# Substitutions in an antibody Fv directed at UPF0235 protein FHP06_08210

The target was UPF0235 protein FHP06_08210 from Actinomycetota, possibly a single domain of it.

Target sequence: MRVTIRVRPGARKPEVGGTHDGALVVKVAAVPEGGRATQAALVALAEALGVPRRDVTLVTGMTSRTKIVEIPEESAPVYEALTHLP

Starting Fv, numbered sequentially along each chain: VH: QVQLQQSGPGLVKPSQTLSLTCGISGDSITRNFTKWNWLRQSPSRGLEWLGRTRYYLLWFNDYAVSMKSRITINPDTSRNQFSLQLNSVTPEDTAVYYCARGRLDIDEFFYLYIDVWGRGTLVTVSS VL: QSVLTQPPSASGTPGQRVTISCSGSSSDFARLVINWYQQVPGKPPKLLIYYNNFRPSGVSDRFSGSKSGTSASLAISGLQSEDEADYYCEAEDDDGIENVFGGGTKLTVL

The predicted pose of the binder on its target:
């Protein structure tokens, strides 16, 4: 299934949860250069969803903080729970 | 300073269940991006990762493919500890068993490393 | 399925530099991150090097790690008798689910 995430680079610590304009917020400490923030966000999302890293893939938004990602259908309940965090 | 305290019997009969417990001091079992692992070591197999439990909003477990049919790892949040149960043991399961903390550094490295180890528990499977 | 291969033994004399190799069986090795652990006889493993070449606090700068697309190496400079131990390389598999260890290298200080 495809979901929209909002990546926030330069955070003090990594965190997945809550929404910004309907997109799941993914905070990473990685700097927004060389694709590091994008890779950190995909790994953090896979960890928070409890799915293999290969199952979380970028669809669009390599250079955008708002990204569309592909996640397993079976992770939908965990994804929804993450969106409800403050 | 994080410390891991292992406990459990050192002798188990074949076909029975091996049970070990790892207590955590100086850290929380629910710390995000932290994985609580069980490993073992024997002369014939060397160092072997068995599985882990980890918390992010929910508990997730990962088990080595070779162990999936026999292994259970359970967190206990109230006691800040996690357990290993290995069913239907044979003499091939004789090893030193370790619990260990892994940290997932997603900021620069994007990979897990194991930074804190318990002292080890020799478990002998014998009649 | 990733397999990490190490030489079963290595040796050197005090003051020398020794290296211990770790190689993978697949083209995926370039994407792996290699960690190294030291195990002194009778003790649990200890993290020595993480993310190919970083040292945790308290690890001597005599230990260094390096990695290429085909192999990784642990180097020990100024070899000392207390460096006599088993050394393991380790990585997560491609999915980030399993941890895979090399077979270990027994270092003897002559």
């Amino acid at each position: 299934m495809r979901v929209t995430i909002r990546v926030r680079p330069g955070a003090r610590k990594p965190e997945v949860g809550g929404t910004h304009d309907g997109a799941l917020v993914v905070k990473v400490a990685a700097v927004p250069e060389g694709g590091r923030a994008t890779q950190a966000a995909l790994v953090a999302l896979a960890e928070a969803l409890g799915v293999p890293r290969r199952d979380v893939t970028l669809v669009t938004g390599m250079t955008s903080r708002t990204k569309i990602v592909e996640i397993p259908e079976e992770s939908a309940p965990v994804y929804e729970a993450l969106t409800h965090l403050p | 300073q994080v410390q891991l305290q292992q406990s459990g019997p050192g002798l188990v009969k074949p076909s029975q269940t091996l049970s070990l417990t790892c207590g955590i001091s100086g850290d929380s079992i629910t710390r995000n991006f932290t994985k609580w692992n069980w490993l073992r070591q024997s002369p014939s197999r060397g160092l072997e990762w068995l599985g882990r439990t980890r918390y992010y909003l929910l508990w997730f477990n990962d088990y080595a493919v070779s162990m999936k049919s026999r292994i259970t790892i359970n967190p206990d949040t109230s006691r800040n500890q996690f357990s290993l149960q290995l069913n239907s043991v044979t003499p091939e399961d004789t090893a030193v068993y370790y619990c260990a903390r892994g940290r997932l550094d997603i900021d620069e490295f994007f990979y897990l490393y194991i930074d804190v180890w318990g002292r080890g528990t020799l478990v002998t499977v014998s009649s | 399925q990733s397999v990490l291969t190490q030489p079963p033994s290595a040796s050197g004399t005090p003051g020398q530099r020794v290296t211990i190799s770790c190689s993978g069986s697949s083209s995926d090795f370039a994407r792996l991150v290699i960690n190294w652990y030291q195990q002194v006889p009778g003790k649990p493993p200890k993290l020595l090097i993480y993310y190919n070449n970083f040292r945790p606090s308290g690890v001597s700068d005599r230990f260094s790690g390096s990695k290429s697309g085909t192999s990784a190496s642990l180097a020990i400079s100024g070899l000392q008798s207390e460096d006599e131990a088993d050394y393991y390389c380790e990585a997560e598999d491609d999915d980030g689910i399993e941890n895979v260890f090399g077979g270990g290298t027994k270092l003897t200080v002559l």

Every structure and effect reported here came from a computational prediction, not a measurement.

Trial 1. Engineered into the starting design, which served as the first baseline, heavy F60→D was predicted to loosen binding greatly. The phenylalanine, in CDR-H2, had rested against target L49 and G50 at the end of a helix. With aspartate, the complex could not be modelled reliably, so its contacts were unknown. A small, charged side chain was probably a poor cover for this nonpolar patch.

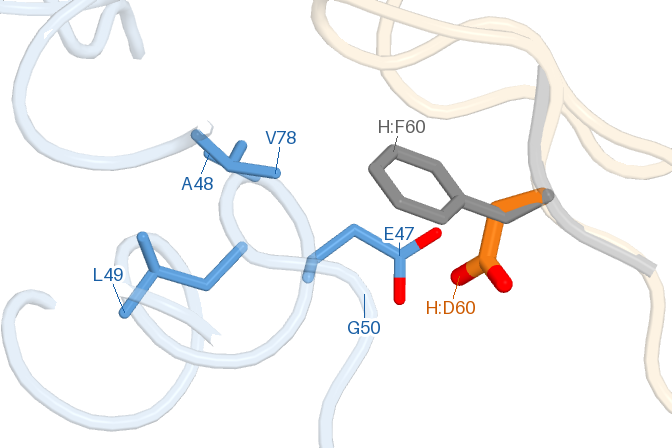
Heavy F60→D is laid onto the earlier design's pose near target L49, G50 and V78, with the old side chain gray, the new one orange and target residues blue. Only one of the repeated predictions is pictured each time, with dashes for its possible hydrogen bonds; the text counts only contacts that most of the models share.

Trial 2. When heavy L58→I was put into CDR-H2, predicted affinity held about level, and the baseline was retained. Leucine had packed against V78 on a target helix, whereas isoleucine only grazed it. The exact fit of this hydrophobic contact appeared to matter little.

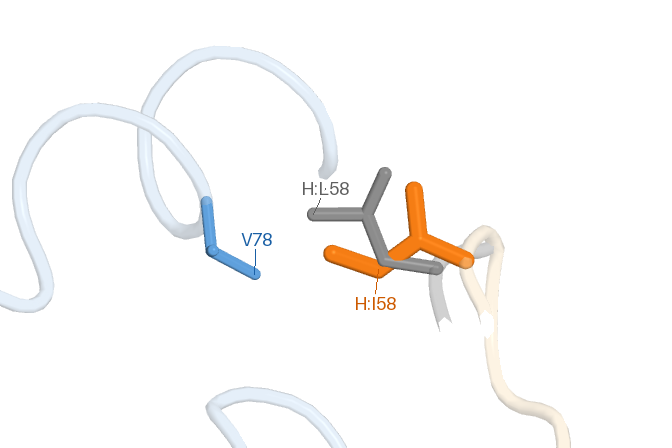
Heavy L58→I is shown beside target V78.

Trial 3. Heavy L57→V, set against the baseline, was roughly equivalent in predicted binding and was not adopted. This CDR-H2 leucine had lain against target A81, L82 and L85, and the shorter valine kept L82 and L85. Contact with target V78 passed from heavy L58 to heavy F60, while heavy I106 lost target A44. A smaller hydrophobic residue seemed sufficient here.

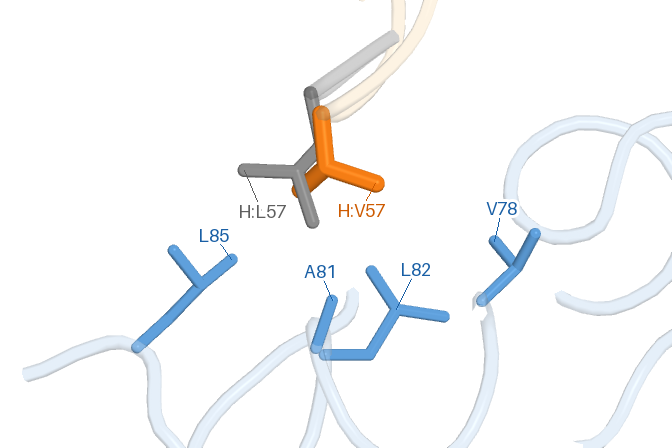
Heavy L57→V is shown with target V78, A81, L82 and L85.

Trial 4. In silico, heavy R54→S lowered affinity sharply. The CDR-H2 arginine had formed a salt bridge with target E47, hydrogen-bonded to its backbone and packed against it. The serine variant yielded no trustworthy model of the complex. Serine has neither the reach nor the charge of arginine, which suggested that this grip on the helical glutamate anchored the interface.

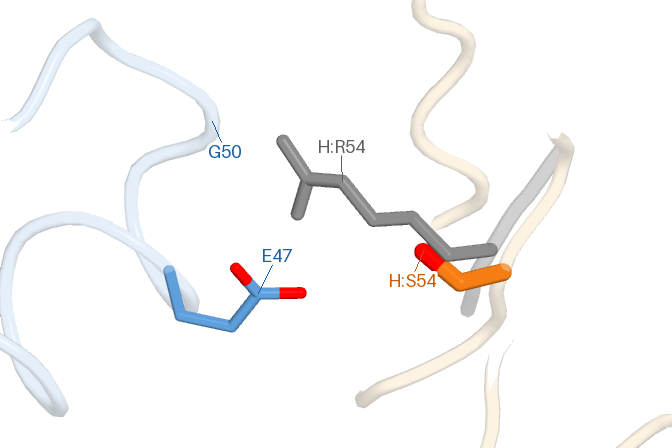
Heavy R54→S is laid onto the earlier design's pose beside target E47 and G50.

Trial 5. The main point about heavy Y56→L was that it weakened the predicted interaction. Tyrosine, also in CDR-H2, had hydrogen-bonded to the backbone of target V16 on a strand and packed against V16, A48 and L82. Leucine retained only A48, and heavy I106 lost target A44. Being shorter and lacking a hydroxyl, leucine apparently could not link the strand to the neighboring helices.

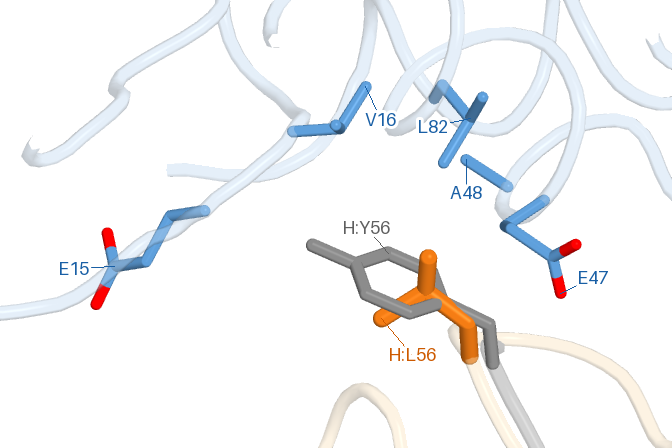
Heavy Y56→L is shown among target V16, A48 and L82.

Trial 6. Had heavy K35→Y been made, binding would probably have been little changed, according to the prediction, so lysine stayed. Its salt bridge from CDR-H1 to target E47 gave way to a hydrogen bond and packing with the same residue. Elsewhere, heavy I106, heavy D107 and light D95 lost packing against target A44, A29 and P52, respectively. A neutral donor seemed an adequate partner for E47, perhaps because heavy R54 still supplied a positive charge.

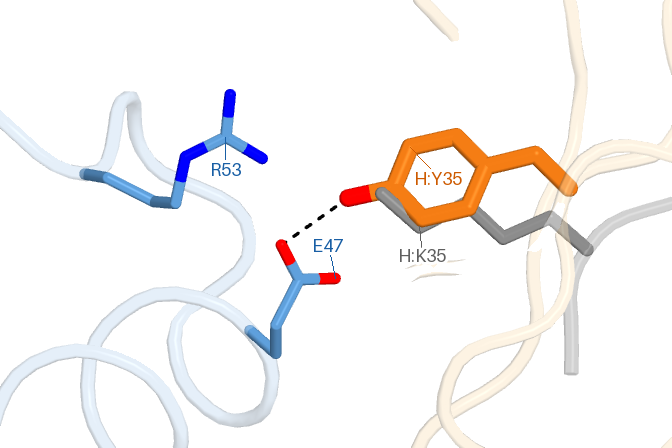
Heavy K35→Y is shown with target E47 and R53.

Trial 7. Introduced into the baseline, light D94→L was predicted to tighten binding, and the variant became the new baseline. The CDR-L3 aspartate had made no lasting contact with the target, and leucine merely brushed target R53. However, the adjacent light D95 gained a hydrogen bond to the backbone of target R54, while heavy I106 lost target A44. The benefit may have been indirect, with the removal of a charge from an acidic loop letting light D95 settle more favorably.

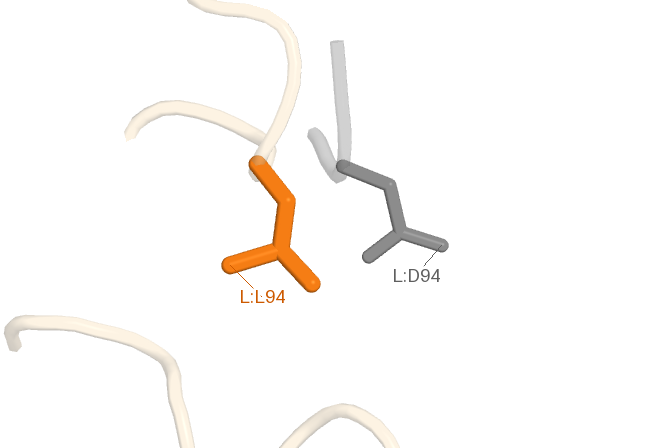
Light D94→L is shown with no target residue close enough to be drawn.

Trial 8. With heavy I106→L placed in CDR-H3, computed affinity stayed about the same, and the substitution was not kept. Isoleucine in this baseline had packed only on target P14, whereas leucine also reached V43 and A44. Meanwhile, light E92 came close to the similarly charged target E47. The added packing brought no net advantage, either because it was worth little or because repulsion offset it.

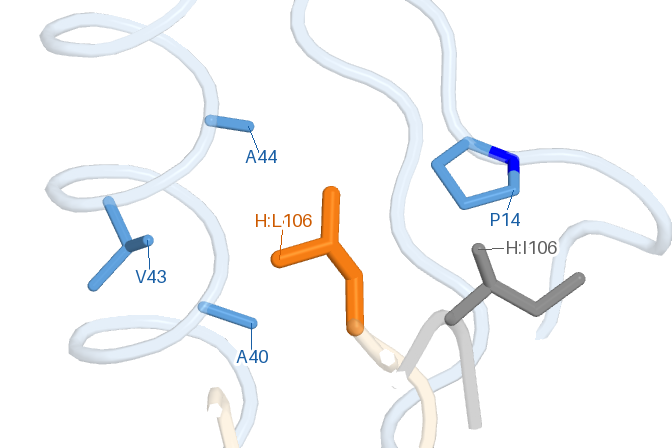
Heavy I106→L is shown with target P14, A40, V43 and A44.

Trial 9. Light G96→D, compared with the baseline, was weaker in predicted binding. The CDR-L3 glycine had lightly touched target E47 and R53. Aspartate formed a salt bridge with target R54, and light D95 added a backbone hydrogen bond to that residue. Yet target R53 lost its salt bridge with light E92 and its hydrogen bond with the backbone of heavy F110, although it also moved away from the like charge of heavy K35. The new ion pair seemed not to repay this rearrangement.

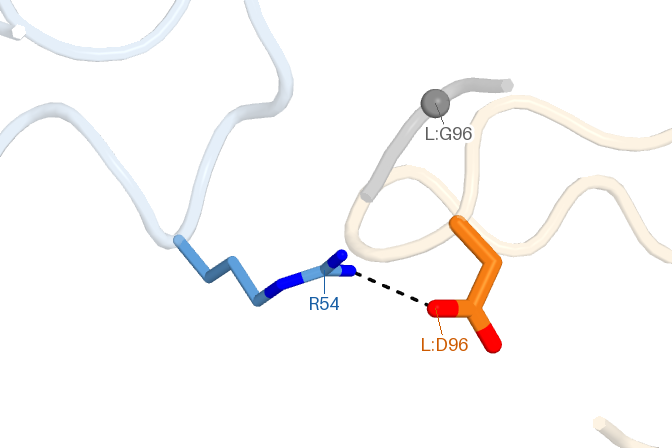
Light G96→D is shown near target R54, with the old binder laid onto the new pose.

Trial 10. Heavy Y56→L, repeated on the baseline carrying light L94, lowered affinity greatly in silico. Once again the hydrogen bond to target V16 and the packing on V16 and L82 disappeared, leaving only A48. The contacts did not explain why the penalty was larger this time, but both backgrounds favored tyrosine.

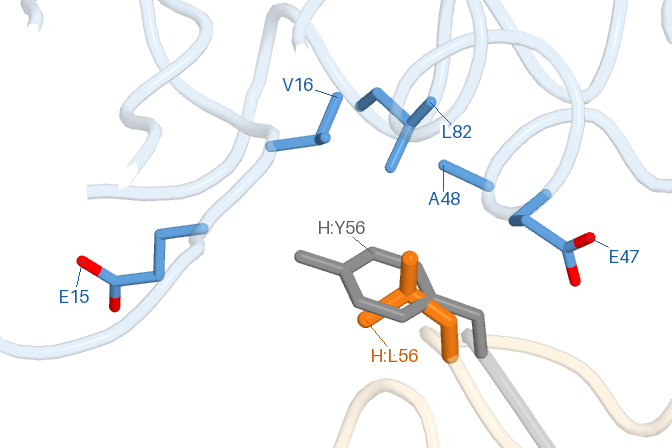
Heavy Y56→L is shown on the baseline of this trial, with target V16, A48 and L82.

Trial 11. The thing to note about heavy Y56→W was that it weakened the modelled interaction. Tryptophan packed against target V16 and A48 but lacked the backbone hydrogen bond and the contact with L82. Heavy F33 also lost target E47, and heavy L58 lost target V78. Taken with the leucine results, this implied that hydrophobic bulk was not enough, and that the site suited tyrosine's particular shape and hydroxyl.

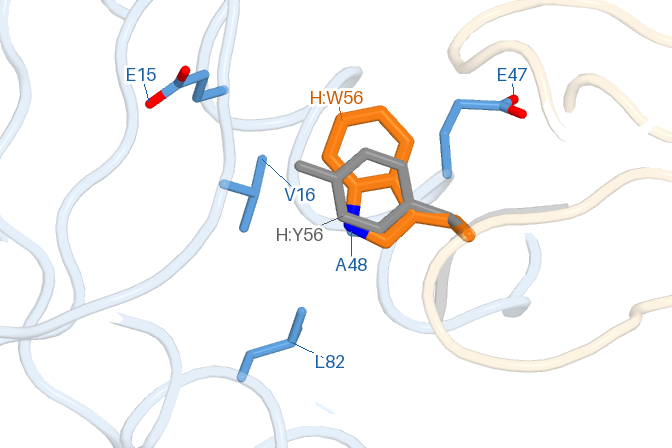
Heavy Y56→W is shown among target V16, E47, A48 and L82.

Trial 12. Had light D95→Y been made, binding would have been expected to suffer. This CDR-L3 aspartate had formed a salt bridge with target R54, hydrogen-bonded to the backbones of R53 and R54, and packed on P52 and R54. Tyrosine kept only the packing on R54. Heavy L57, F60 and L104 gained hydrophobic contacts, but these apparently could not replace a carboxylate matched to the target's basic patch.

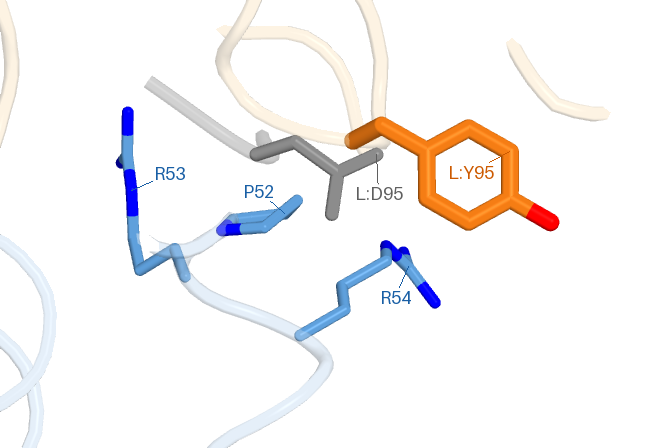
Light D95→Y is shown with target P52, R53 and R54.

Trial 13. Built into the baseline, heavy K35→W was predicted to loosen binding. Lysine had paired with target E47 while lying near the like charge of target R53. Tryptophan hydrogen-bonded to E47 and packed against it, as tyrosine had, and heavy L57 and L104 gained some packing. However, heavy E108 lost a salt bridge to target R36, and light D95 lost both its packing on target P52 and its backbone hydrogen bond with R53. Since tyrosine had been tolerated, albeit on an earlier baseline, the larger ring was a likelier cause than the missing charge.

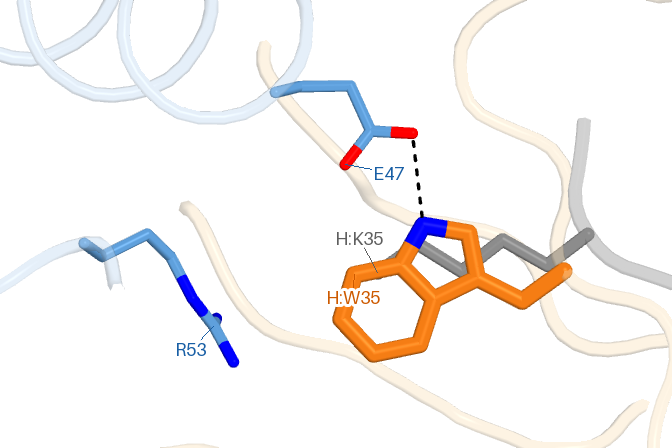
Heavy K35→W is shown with target E47 and R53.

Trial 14. When heavy L58→R was put into the binder, predicted affinity rose, and the substitution joined light L94 in the baseline. Arginine packed against target V78 as leucine had, presumably through its aliphatic stem, and formed no salt bridge. In CDR-H3, heavy D105 replaced heavy I106 against target P14, and heavy F110 lost its backbone hydrogen bond to target R53. Light E92 also drew near target E47. These shifts offered no clear explanation for the gain.

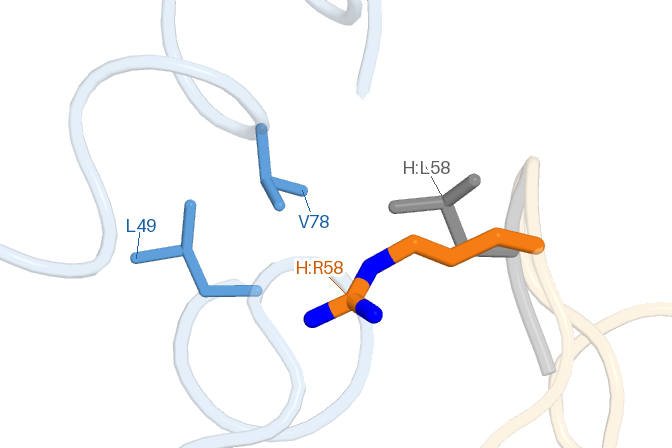
Heavy L58→R is shown with target L49 and V78.

Trial 15. Light G96→S, relative to the baseline, was far weaker in predicted binding. Glycine's faint contacts with target E47 and R53 vanished, and serine made no stable ones of its own. CDR-H3 shifted as well, with heavy I106 meeting target P14, V43 and A44 while heavy D105 and F110 left P14. Because aspartate had also been unfavorable, the loop may have depended on glycine's small size or backbone freedom.

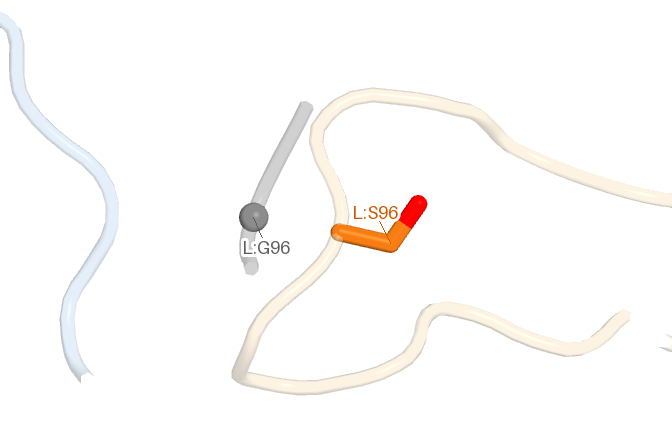
Light G96→S is shown with the old binder laid onto the new pose and no target residue near enough to be drawn.

Trial 16. In silico, heavy Y55→F lowered affinity. Neither residue at this CDR-H2 position held a persistent contact with the target, so the interface did not account for the result. The hydroxyl may have helped to support the loop between heavy R54 and Y56.

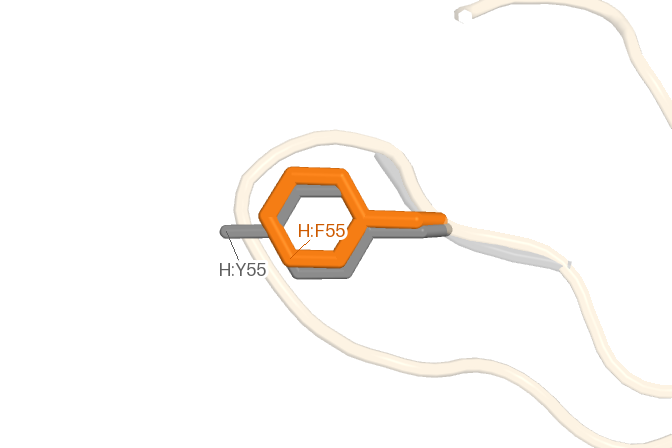
Heavy Y55→F is shown with no target residue within drawing range.

The best design overall carried light D94→L and heavy L58→R. Its interface was modelled with confidence, and its predicted binding was far better than that of the start.

Final sequence: VH: QVQLQQSGPGLVKPSQTLSLTCGISGDSITRNFTKWNWLRQSPSRGLEWLGRTRYYLRWFNDYAVSMKSRITINPDTSRNQFSLQLNSVTPEDTAVYYCARGRLDIDEFFYLYIDVWGRGTLVTVSS VL: QSVLTQPPSASGTPGQRVTISCSGSSSDFARLVINWYQQVPGKPPKLLIYYNNFRPSGVSDRFSGSKSGTSASLAISGLQSEDEADYYCEAEDLDGIENVFGGGTKLTVL

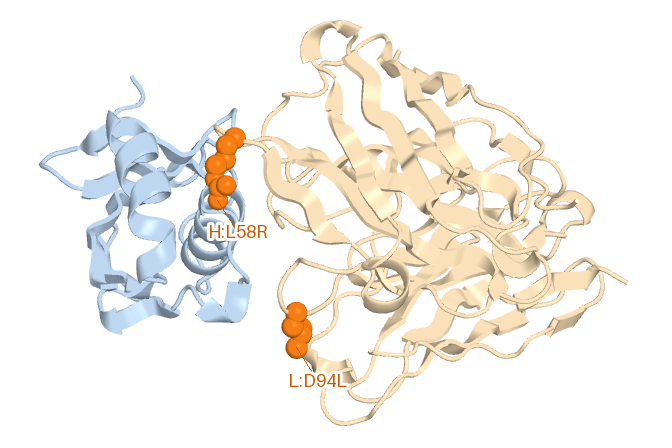
The whole final complex is shown with the target pale blue, the binder pale orange and the side chains that differ from the start as orange spheres.

For this target, the predictions favored a CDR-H2 with arginine at heavy 54 to grip target E47, tyrosine at heavy 56 to reach the backbone of target V16, and phenylalanine at heavy 60 to cover target L49 and G50. Heavy 57 accepted leucine or valine, heavy 58 did best with arginine, and heavy 35 accepted lysine or tyrosine as a further partner for target E47. Heavy F33 and F110 packed around target P14 and A44 in the final model, but were never substituted.

In CDR-L3, the predictions favored aspartate at light 95 facing target R53 and R54, flanked by leucine at light 94 and glycine at light 96. They disfavored shortening the side chains at heavy 54 and 60 to serine and aspartate, placing tryptophan at heavy 35 or 56, removing the hydroxyl from heavy Y55 or Y56, and giving light 96 a side chain, even one that formed a new salt bridge.